Mutating a nanobody against the UPF0250 protein SO_1163

The target is SO_1163, a UPF0250 protein from Gammaproteobacteria: MLNTKFDELMEFPCAFPFKVVGDAHETLTDRVVAVVQKHAPGDYSPTVKASSKGSYYSVTIRVTVTSKDHIETLYTELANIEGVRRVL

The starting binder is a 117-residue nanobody: EVQLVESGGGLVQTGGSLRLSCTASGSISSLYFIGWYRQVPGTQYELVAGIYSNGLKMYEDSVKGRFTISRDNAKNTLYLQMNSLKPEDTGMYYCAGEYLDEVEASWGQGTQVTVSS

In silico complex, binder last:
């Protein structure tokens, strides 16, 4: 589990563009959206890029976050998705 | 692809201070995320501190209050001020940054930090 603390206060609510990098699987984006929908219901249009060799995908999803705890929850749950290598 | 060059590592006694610098070949403010990672040989990389393009900063719990990340966009330079250093802080420190719309991160060569007791 990533043990990271946000130091600088943000004004909430705000849009936060999560970047999820994981193994290249056709279902990665849907799994990312499912996690986000659980904690922040809404309409999402994520974008996907493949690595140069095609082994990894990067999924970008903009989420309106309401607190530091909300960001940390999303960060943690996104990182728990099978095949995810990093979340930023 | 941005190129990153670290400097400022060295040998320091417990309780001492170091300031790491990371100079980017291009605009550092356009990177979605840039940060410092450290590795002790035989271990995985650990994010020490990072800064998002919007200015949000992240710190690992063990360094919070002792380390301060900052950037100077005019100089395209990322800094890590490391105070109250402990032997546990010993490791190779890497600057790494990435764009939002790219999969791969760019990594520097690393700079060694050794904290003696």
């Amino acid at each position: 589990m990533l043990n990271t603390k946000f130091d600088e206060l943000m004004e909430f609510p705000c849009a936060f563009p999560f970047k999820v990098v994981g193994d290249a699987h056709e279902t990665l984006t849907d799994r990312v959206v499912a996690v986000v929908q659980k904690h922040a219901p809404g309409d999402y249009s994520p974008t996907v890029k493949a690595s140069s060799k095609g082994s990894y995908y990067s999924v970008t999803i903009r989420v309106t976050v309401t607190s530091k705890d909300h960001i940390e929850t999303l960060y943690t749950e996104l990182a728990n998705i099978e095949g995810v290598r990093r979340v930023l | 692809e941005v190129q990153l060059v670290e400097s400022g590592g060295g040998l320091v006694q417990t309780g001492g201070s170091l300031r790491l610098s990371c100079t980017a070949s291009g605009s550092i403010s356009s990177l979605y995320f840039i940060g410092w990672y450290r590795q002790v040989p035989g271990t995985q990389y650990e994010l020490v501190a990072g800064i998002y393009s919007n200015g949000l900063k992240m710190y690992e719990d063990s360094v919070k209050g002792r380390f301060t990340i900052s950037r100077d966009n005019a100089k395209n330079t990322l800094y890590l001020q490391m105070n109250s250093l402990k032997p546990e802080d010993t490791g190779m420190y890497y600057c790494a940054g990435e764009y939002l719309d790219e999969v791969e991160a760019s990594w520097g060569q690393g700079t060694q930090v050794t904290v003696s007791s």

The site spans the target's strands, with neighbouring helices and loops. At the start, the binder's CDR1 loop meets target Pro17 and Leu88, CDR2 covers a hydrophobic patch around Phe16, and CDR3 reaches Lys19, Arg86 and the stretch from Lys49 to Ser52. Numbering is sequential along each chain, with no antibody scheme.

All structures and binding effects here are computed, not measured. Each variant is built on the best design so far, the baseline, and compared with it. Mutations are always in the binder.

Problem: Would you expect Y32H+L56Y to destabilise the complex?

Solution: No, the complex is predicted to be stabilised. In CDR1, His32 keeps tyrosine's hydrogen bonds to the backbone of target Pro17 and Leu88 and adds packing against Lys19. In CDR2, Tyr56 gives up leucine's contacts with target Phe6 and Phe16, but reaches Lys68 and hydrogen-bonds to Glu72. A ring with a polar tip plausibly suits this border between greasy and charged surface. Either mutation could be responsible, and both enter the baseline.

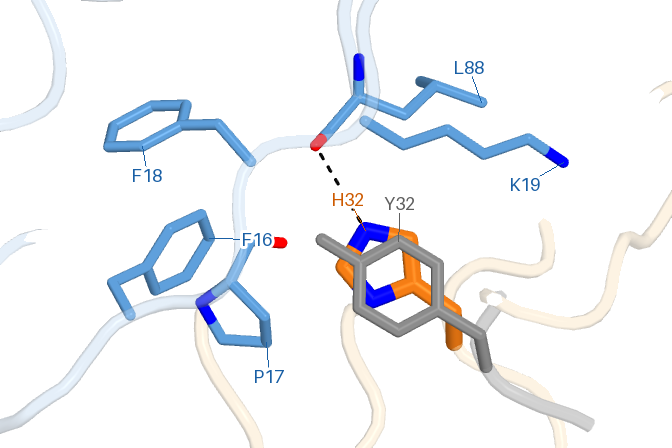
Y32H near target Pro17, Lys19 and Leu88, with the old side chain gray, the new one orange and target residues blue. Only one of the repeated predictions is pictured each time, with dashes for its possible hydrogen bonds; a bond that most other predictions lack is treated as absent in the text.

Problem: Does Y56R+L100I+E102L make the association less stable?

Solution: Yes, much less in the prediction, which finds no reliable pose. The variant disturbs Tyr56's bond to target Glu72, Leu100's packing on target Pro17 and Thr60, and Glu102, whose backbone binds target Lys19. The baseline stays.

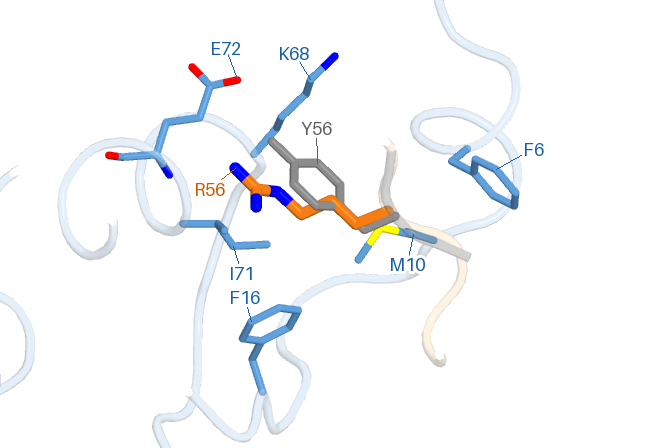
Y56R laid onto the earlier pose, near target Met10, Lys68 and Glu72.

Problem: I'm curious: does K57F+M58I+L100D hold the target more firmly than the baseline?

Solution: No, far less firmly, as modelled, with no convincing placement. Binder Lys57 only grazes the target, but Met58 rests on target Tyr75, and Asp100 would put a charge where leucine covers target Pro17. Either change could be costly.

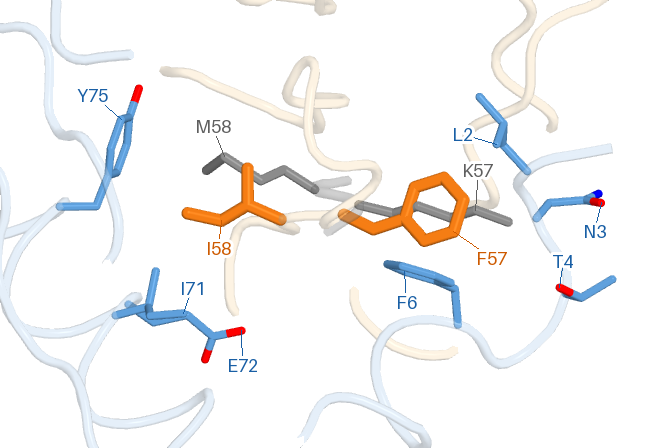
K57F+M58I near target Phe6 and Tyr75.

Problem: Is I51R+Y56N+L100I a poorer binder than the baseline?

Solution: Yes, it is predicted to be far poorer. Arg51, at a previously idle CDR2 position, gains a salt bridge to target Glu8. However, the short Asn56 loses the Glu72 bond and merely brushes the surface, Ile100 trades target Pro17 for Lys19, and binder His32 loses its bond to Pro17. These losses apparently outweigh the new charge pair.

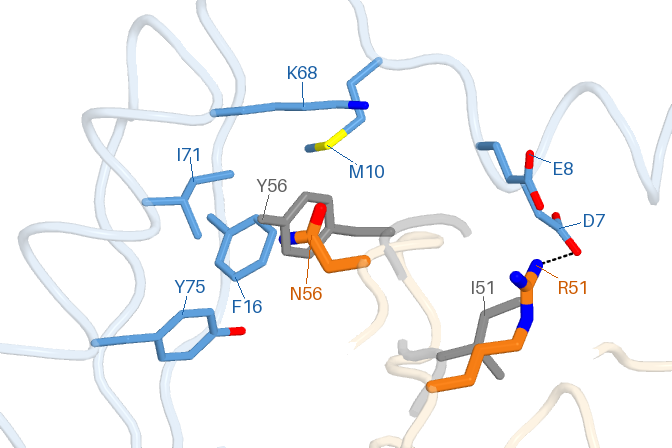
I51R+Y56N near target Glu8, Met10 and Phe16.

Problem: Would you expect Y52F+Y99K+L100P to destabilise the complex?

Solution: Yes, severe destabilisation is predicted, and the pose is uncertain. Phe52 retains a ring where tyrosine lies against target Phe16 and Leu88. Proline is more drastic, and may distort CDR3 beside the backbone bond from binder residue 99 to target Lys19.

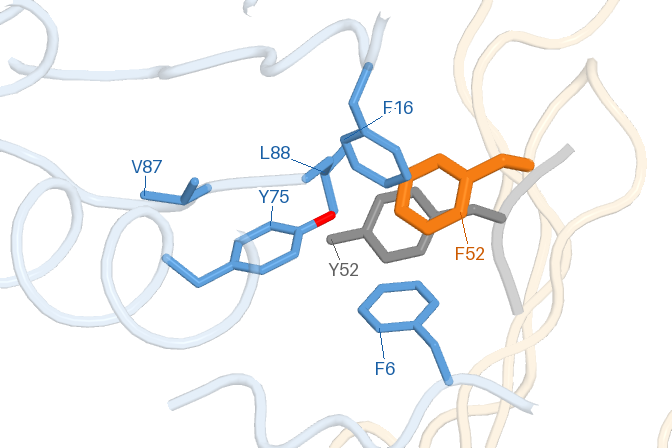
Y52F near target Phe16 and Leu88.

Problem: Does H32Y+I51V+L100R make the association less stable?

Solution: Yes, the computed association is far weaker, with no trustworthy arrangement. Tyr32 is compatible with the starting pose and Ile51 has no steady contact here, so suspicion falls on Arg100, which would bring positive charge near target Lys19 and Arg62.

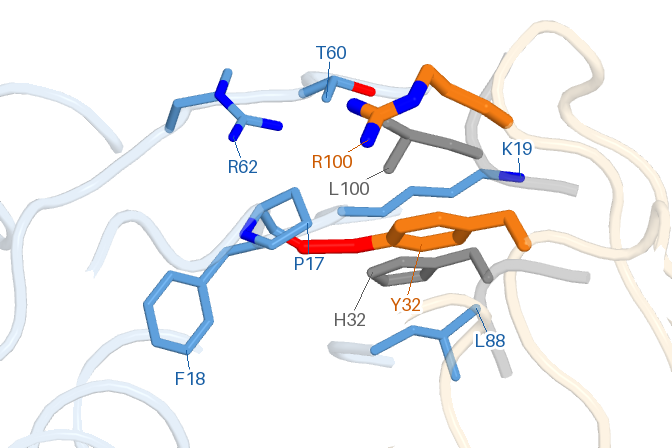
H32Y+L100R near target Pro17, Lys19 and Arg62.

Problem: Does H32Y+Y52M+E98R leave the target more firmly bound?

Solution: No, the predicted hold is much looser and the pose unresolved. In CDR3, Glu98 forms salt bridges with target Lys19 and Arg86, so arginine probably turns attraction into repulsion. The simultaneous changes at binder positions 32 and 52, both beside target Leu88, may contribute.

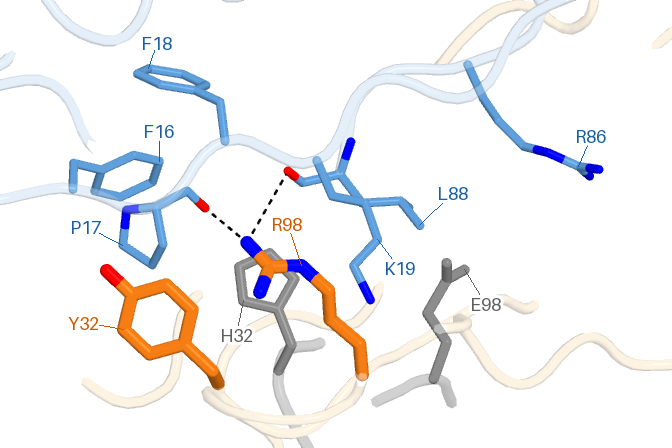
E98R+H32Y near target Lys19, Arg86 and Leu88.

Problem: Is F33E+I51M+N54V a poorer binder than the baseline?

Solution: Yes, far poorer by prediction, without a credible pose. Binder positions 51 and 54 contribute little contact, whereas Phe33 in CDR1 lies against target Leu88. Glutamate is probably a poor substitute for that hydrophobic ring.

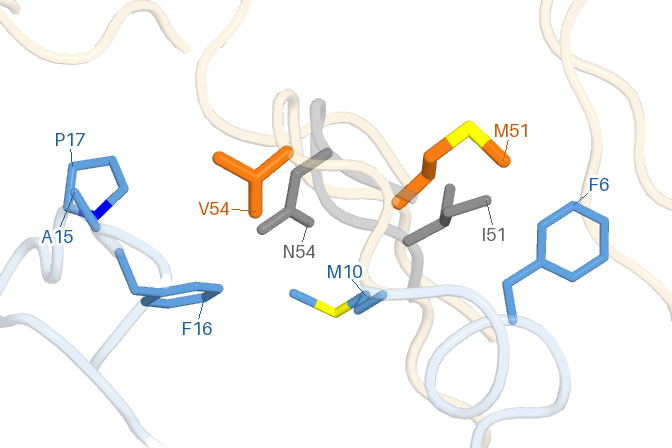
N54V+I51M near target Phe6, Met10 and Phe16.

Problem: Would you expect F33L+N54Y to destabilise the complex?

Solution: Yes, greatly, according to the model, which cannot settle on a pose. Leu33 stays hydrophobic but lacks the flat ring against target Leu88, while Tyr54 adds bulk near target Met10 and Phe16. Lost packing and crowding are both plausible.

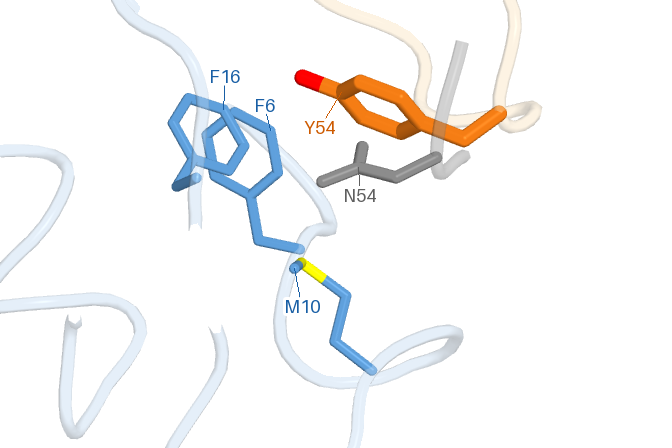
N54Y near target Phe6, Met10 and Phe16.

Problem: Does N54I+M58L+Y99D make the association less stable?

Solution: Yes, it is predicted to be less stable. Ile54 packs against target Met10 and Phe16, which asparagine only skims, and Asp99 keeps the backbone bond to target Lys19. But Leu58 lets go of target Tyr75 and binder Leu100 slips from Thr60, perhaps offsetting the gains.

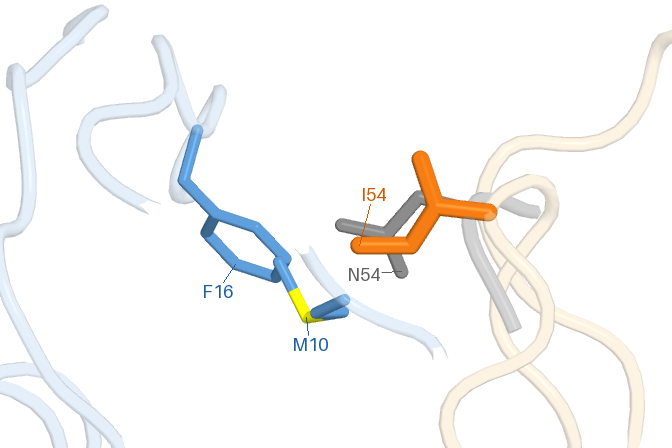
N54I near target Met10 and Phe16.

Problem: Does F33M+N54S+L100V hold the target more firmly than the baseline?

Solution: No, far less firmly in the model, and no dependable pose emerges. Alongside the small change at 54, a flexible chain replaces the ring on target Leu88, and the shorter Val100 may struggle to span target Pro17 and Thr60.

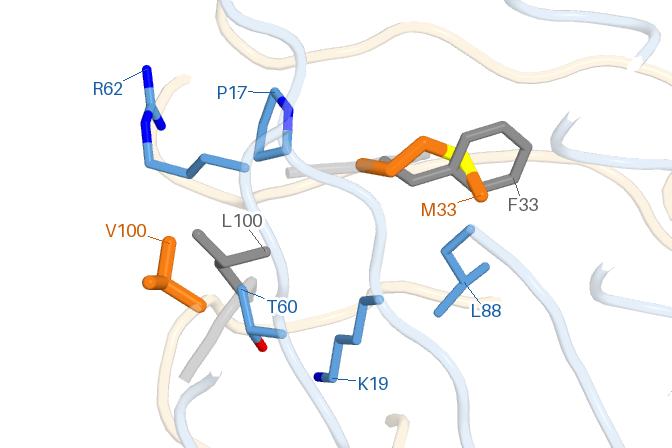
L100V+F33M near target Pro17, Thr60 and Leu88.

Problem: Is Y52N+N54S+D101T a poorer binder than the baseline?

Solution: No, it is predicted to be better. Asn52 exchanges packing on target Phe16 and Leu88 for a hydrogen bond to Tyr75. Ser54 settles against Phe16, while binder Tyr56 gains Tyr75 and Met58 gains Leu88, so the smaller residues may let CDR2 reseat. Thr101 loses aspartate's backbone bond to target Lys49, but binder Glu102 now forms a salt bridge with that lysine. All three mutations are kept, their individual effects unresolved.

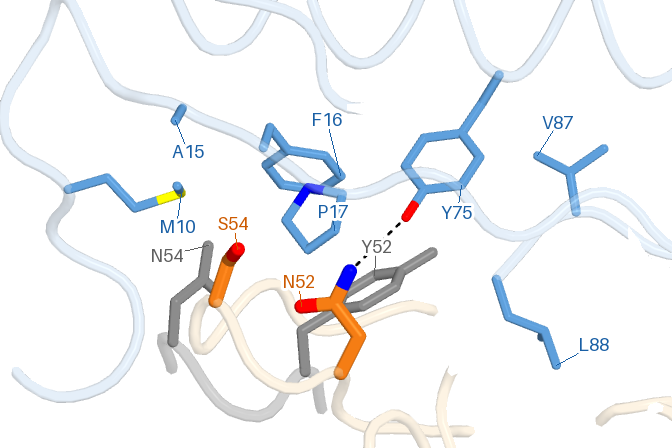
Y52N+N54S near target Phe16, Tyr75 and Leu88.

Problem: Would you expect F33R+Y99R+V103R to destabilise the complex?

Solution: Yes, strong destabilisation is predicted, with no reliable docking. Arginines replace Phe33 on target Leu88, Tyr99 beside target Lys19, and the compact Val103 against target Lys49 to Ser51. This already basic surface probably resists more positive charge.

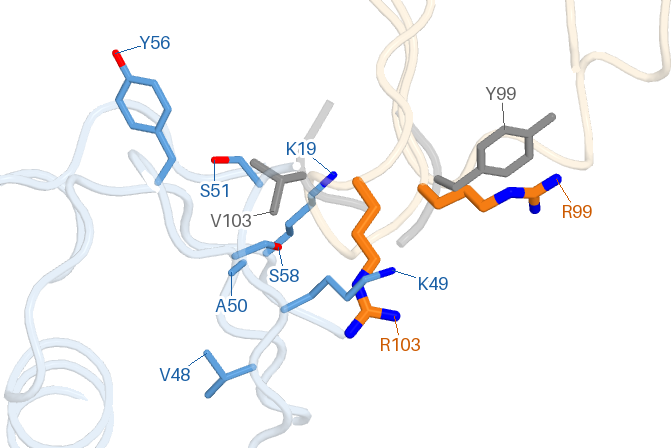
V103R+Y99R laid onto the earlier pose, near target Lys19, Lys49 and Ser51.

Problem: Does N52S+L100I+V103I make the association less stable?

Solution: Yes, far less stable as computed, and the placement is doubtful. Ser52 may be too short to reach target Tyr75, and the isoleucines reshape CDR3 contacts at target Pro17 and Ser58. The contacts do not explain why such mild changes cost so much.

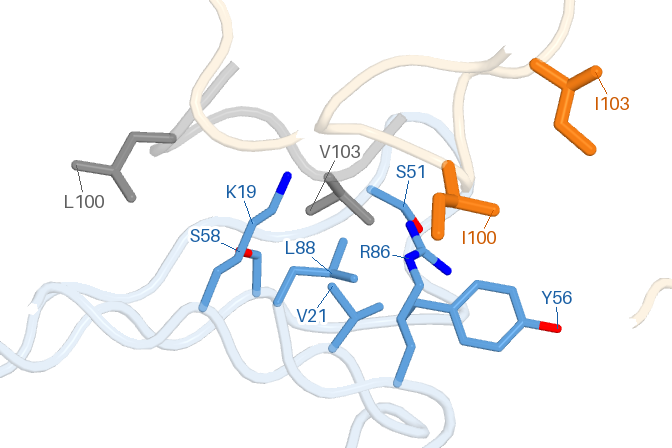
V103I+L100I laid onto the earlier pose, near target Lys19, Ser51 and Ser58.

Problem: Does E98Y+Y99F+L100I leave the target more firmly bound?

Solution: No, less firmly, by prediction. Tyr98 packs on target Lys19 and Arg86 and hydrogen-bonds to the latter, but cannot form glutamate's salt bridges, a likely cost. Phe99 keeps its backbone bond, Ile100 leaves target Pro17 and Thr60, and binder Val103 loses its backbone bond to Arg86.

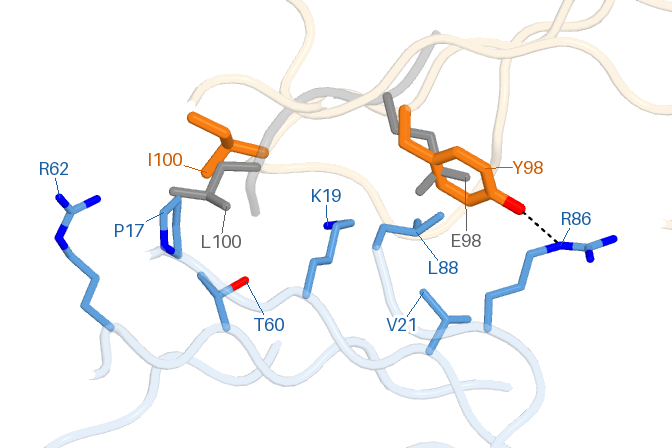
E98Y+L100I near target Pro17, Lys19, Thr60 and Arg86.

Problem: Is K57L+M58K+Y59F a poorer binder than the baseline?

Solution: No, the model favors it. Leu57 packs against target Phe6 and Asp7, where lysine only grazes Thr4. Lys58 preserves methionine's packing on target Tyr75 and Leu88 and adds a hydrogen bond to the Val87 backbone, as suits a long chain with a polar tip. Phe59 makes no steady contact. Binder Ile51 and Ile69 also close on Phe6 and Gly55 pairs with the Asp7 backbone, suggesting a better grip on the target's N-terminal segment. All three mutations join the baseline.

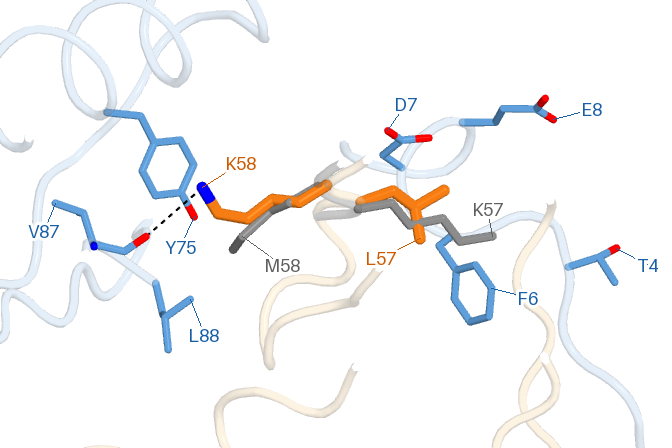
M58K+K57L near target Phe6, Asp7, Tyr75 and Val87.

Problem: Would you expect N52Y+S54T+T101D to destabilise the complex?

Solution: Yes, the predicted loss is large. Tyr52 regains packing on target Phe16 and Leu88 but gives up the hydrogen bond to Tyr75, and binder Lys58 loses Tyr75 and Val87, perhaps displaced by the ring. Thr54 still touches Phe16, while Asp101's backbone bond moves from target Ser58 to Lys49.

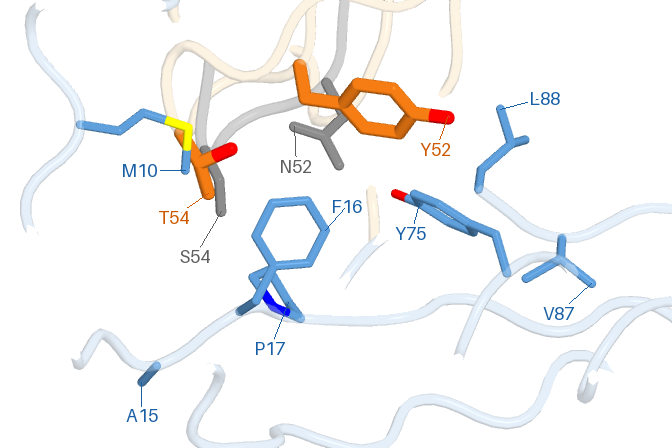
N52Y+S54T near target Phe16, Tyr75 and Val87.

Problem: Does S54N+V103P make the association less stable?

Solution: Yes, much less stable in the prediction, and the pose shifts. Asn54 swaps packing on target Phe16 for a bond to the Ala15 backbone. Pro103, which has no backbone NH, loses valine's bond to target Arg86 and much of its packing. Binder Asn52 and Arg71 also lose their bonds to target Tyr75 and Asn3, so the disturbance appears to spread.

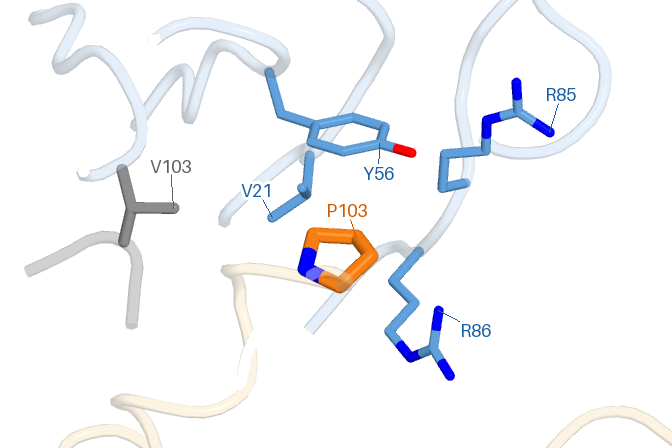
V103P with the old binder laid onto the new pose, near target Val21, Tyr56 and Arg86.

The best design carries Y32H+Y52N+N54S+L56Y+K57L+M58K+Y59F+D101T. It is predicted to bind far better than the start, with a confidently modelled interface.

Its sequence is: EVQLVESGGGLVQTGGSLRLSCTASGSISSLHFIGWYRQVPGTQYELVAGINSSGYLKFEDSVKGRFTISRDNAKNTLYLQMNSLKPEDTGMYYCAGEYLTEVEASWGQGTQVTVSS

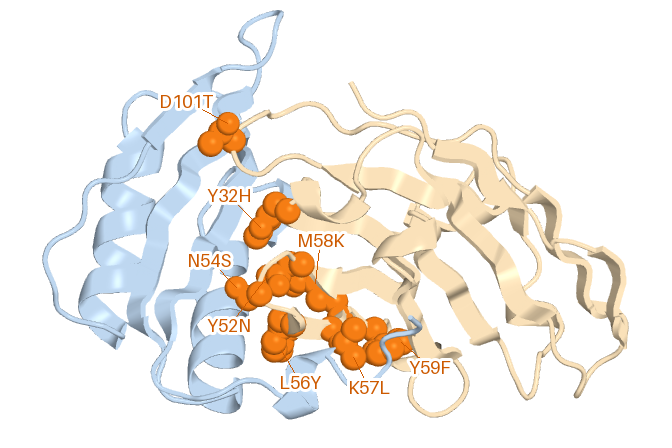
The final complex, with the target pale blue, the binder pale orange and side chains that differ from the start as orange spheres.

What does this target want? Since mutations come in groups, preferences at single positions are inferences. In CDR1, the predictions favor His32 and an aromatic Phe33 against target Leu88. In CDR2, they favor small polar residues at 52 and 54 near target Tyr75 and Phe16, a tyrosine at 56 reaching Glu72, a hydrophobic Leu57 on Phe6, and a long Lys58 reaching the Val87 backbone. The binder's framework from Ile69 to Asp72 helps hold the target's N-terminus.

In CDR3, the predictions favor an acidic Glu98 and Glu102 facing target Lys19, Arg86 and Lys49, a compact Val103, and Leu100, whose replacement always accompanies a worse result. They disfavor extra positive charge near that basic surface, prolines among CDR3's backbone hydrogen bonds, and bulky residues at 52 and 54 once Lys58 is in place.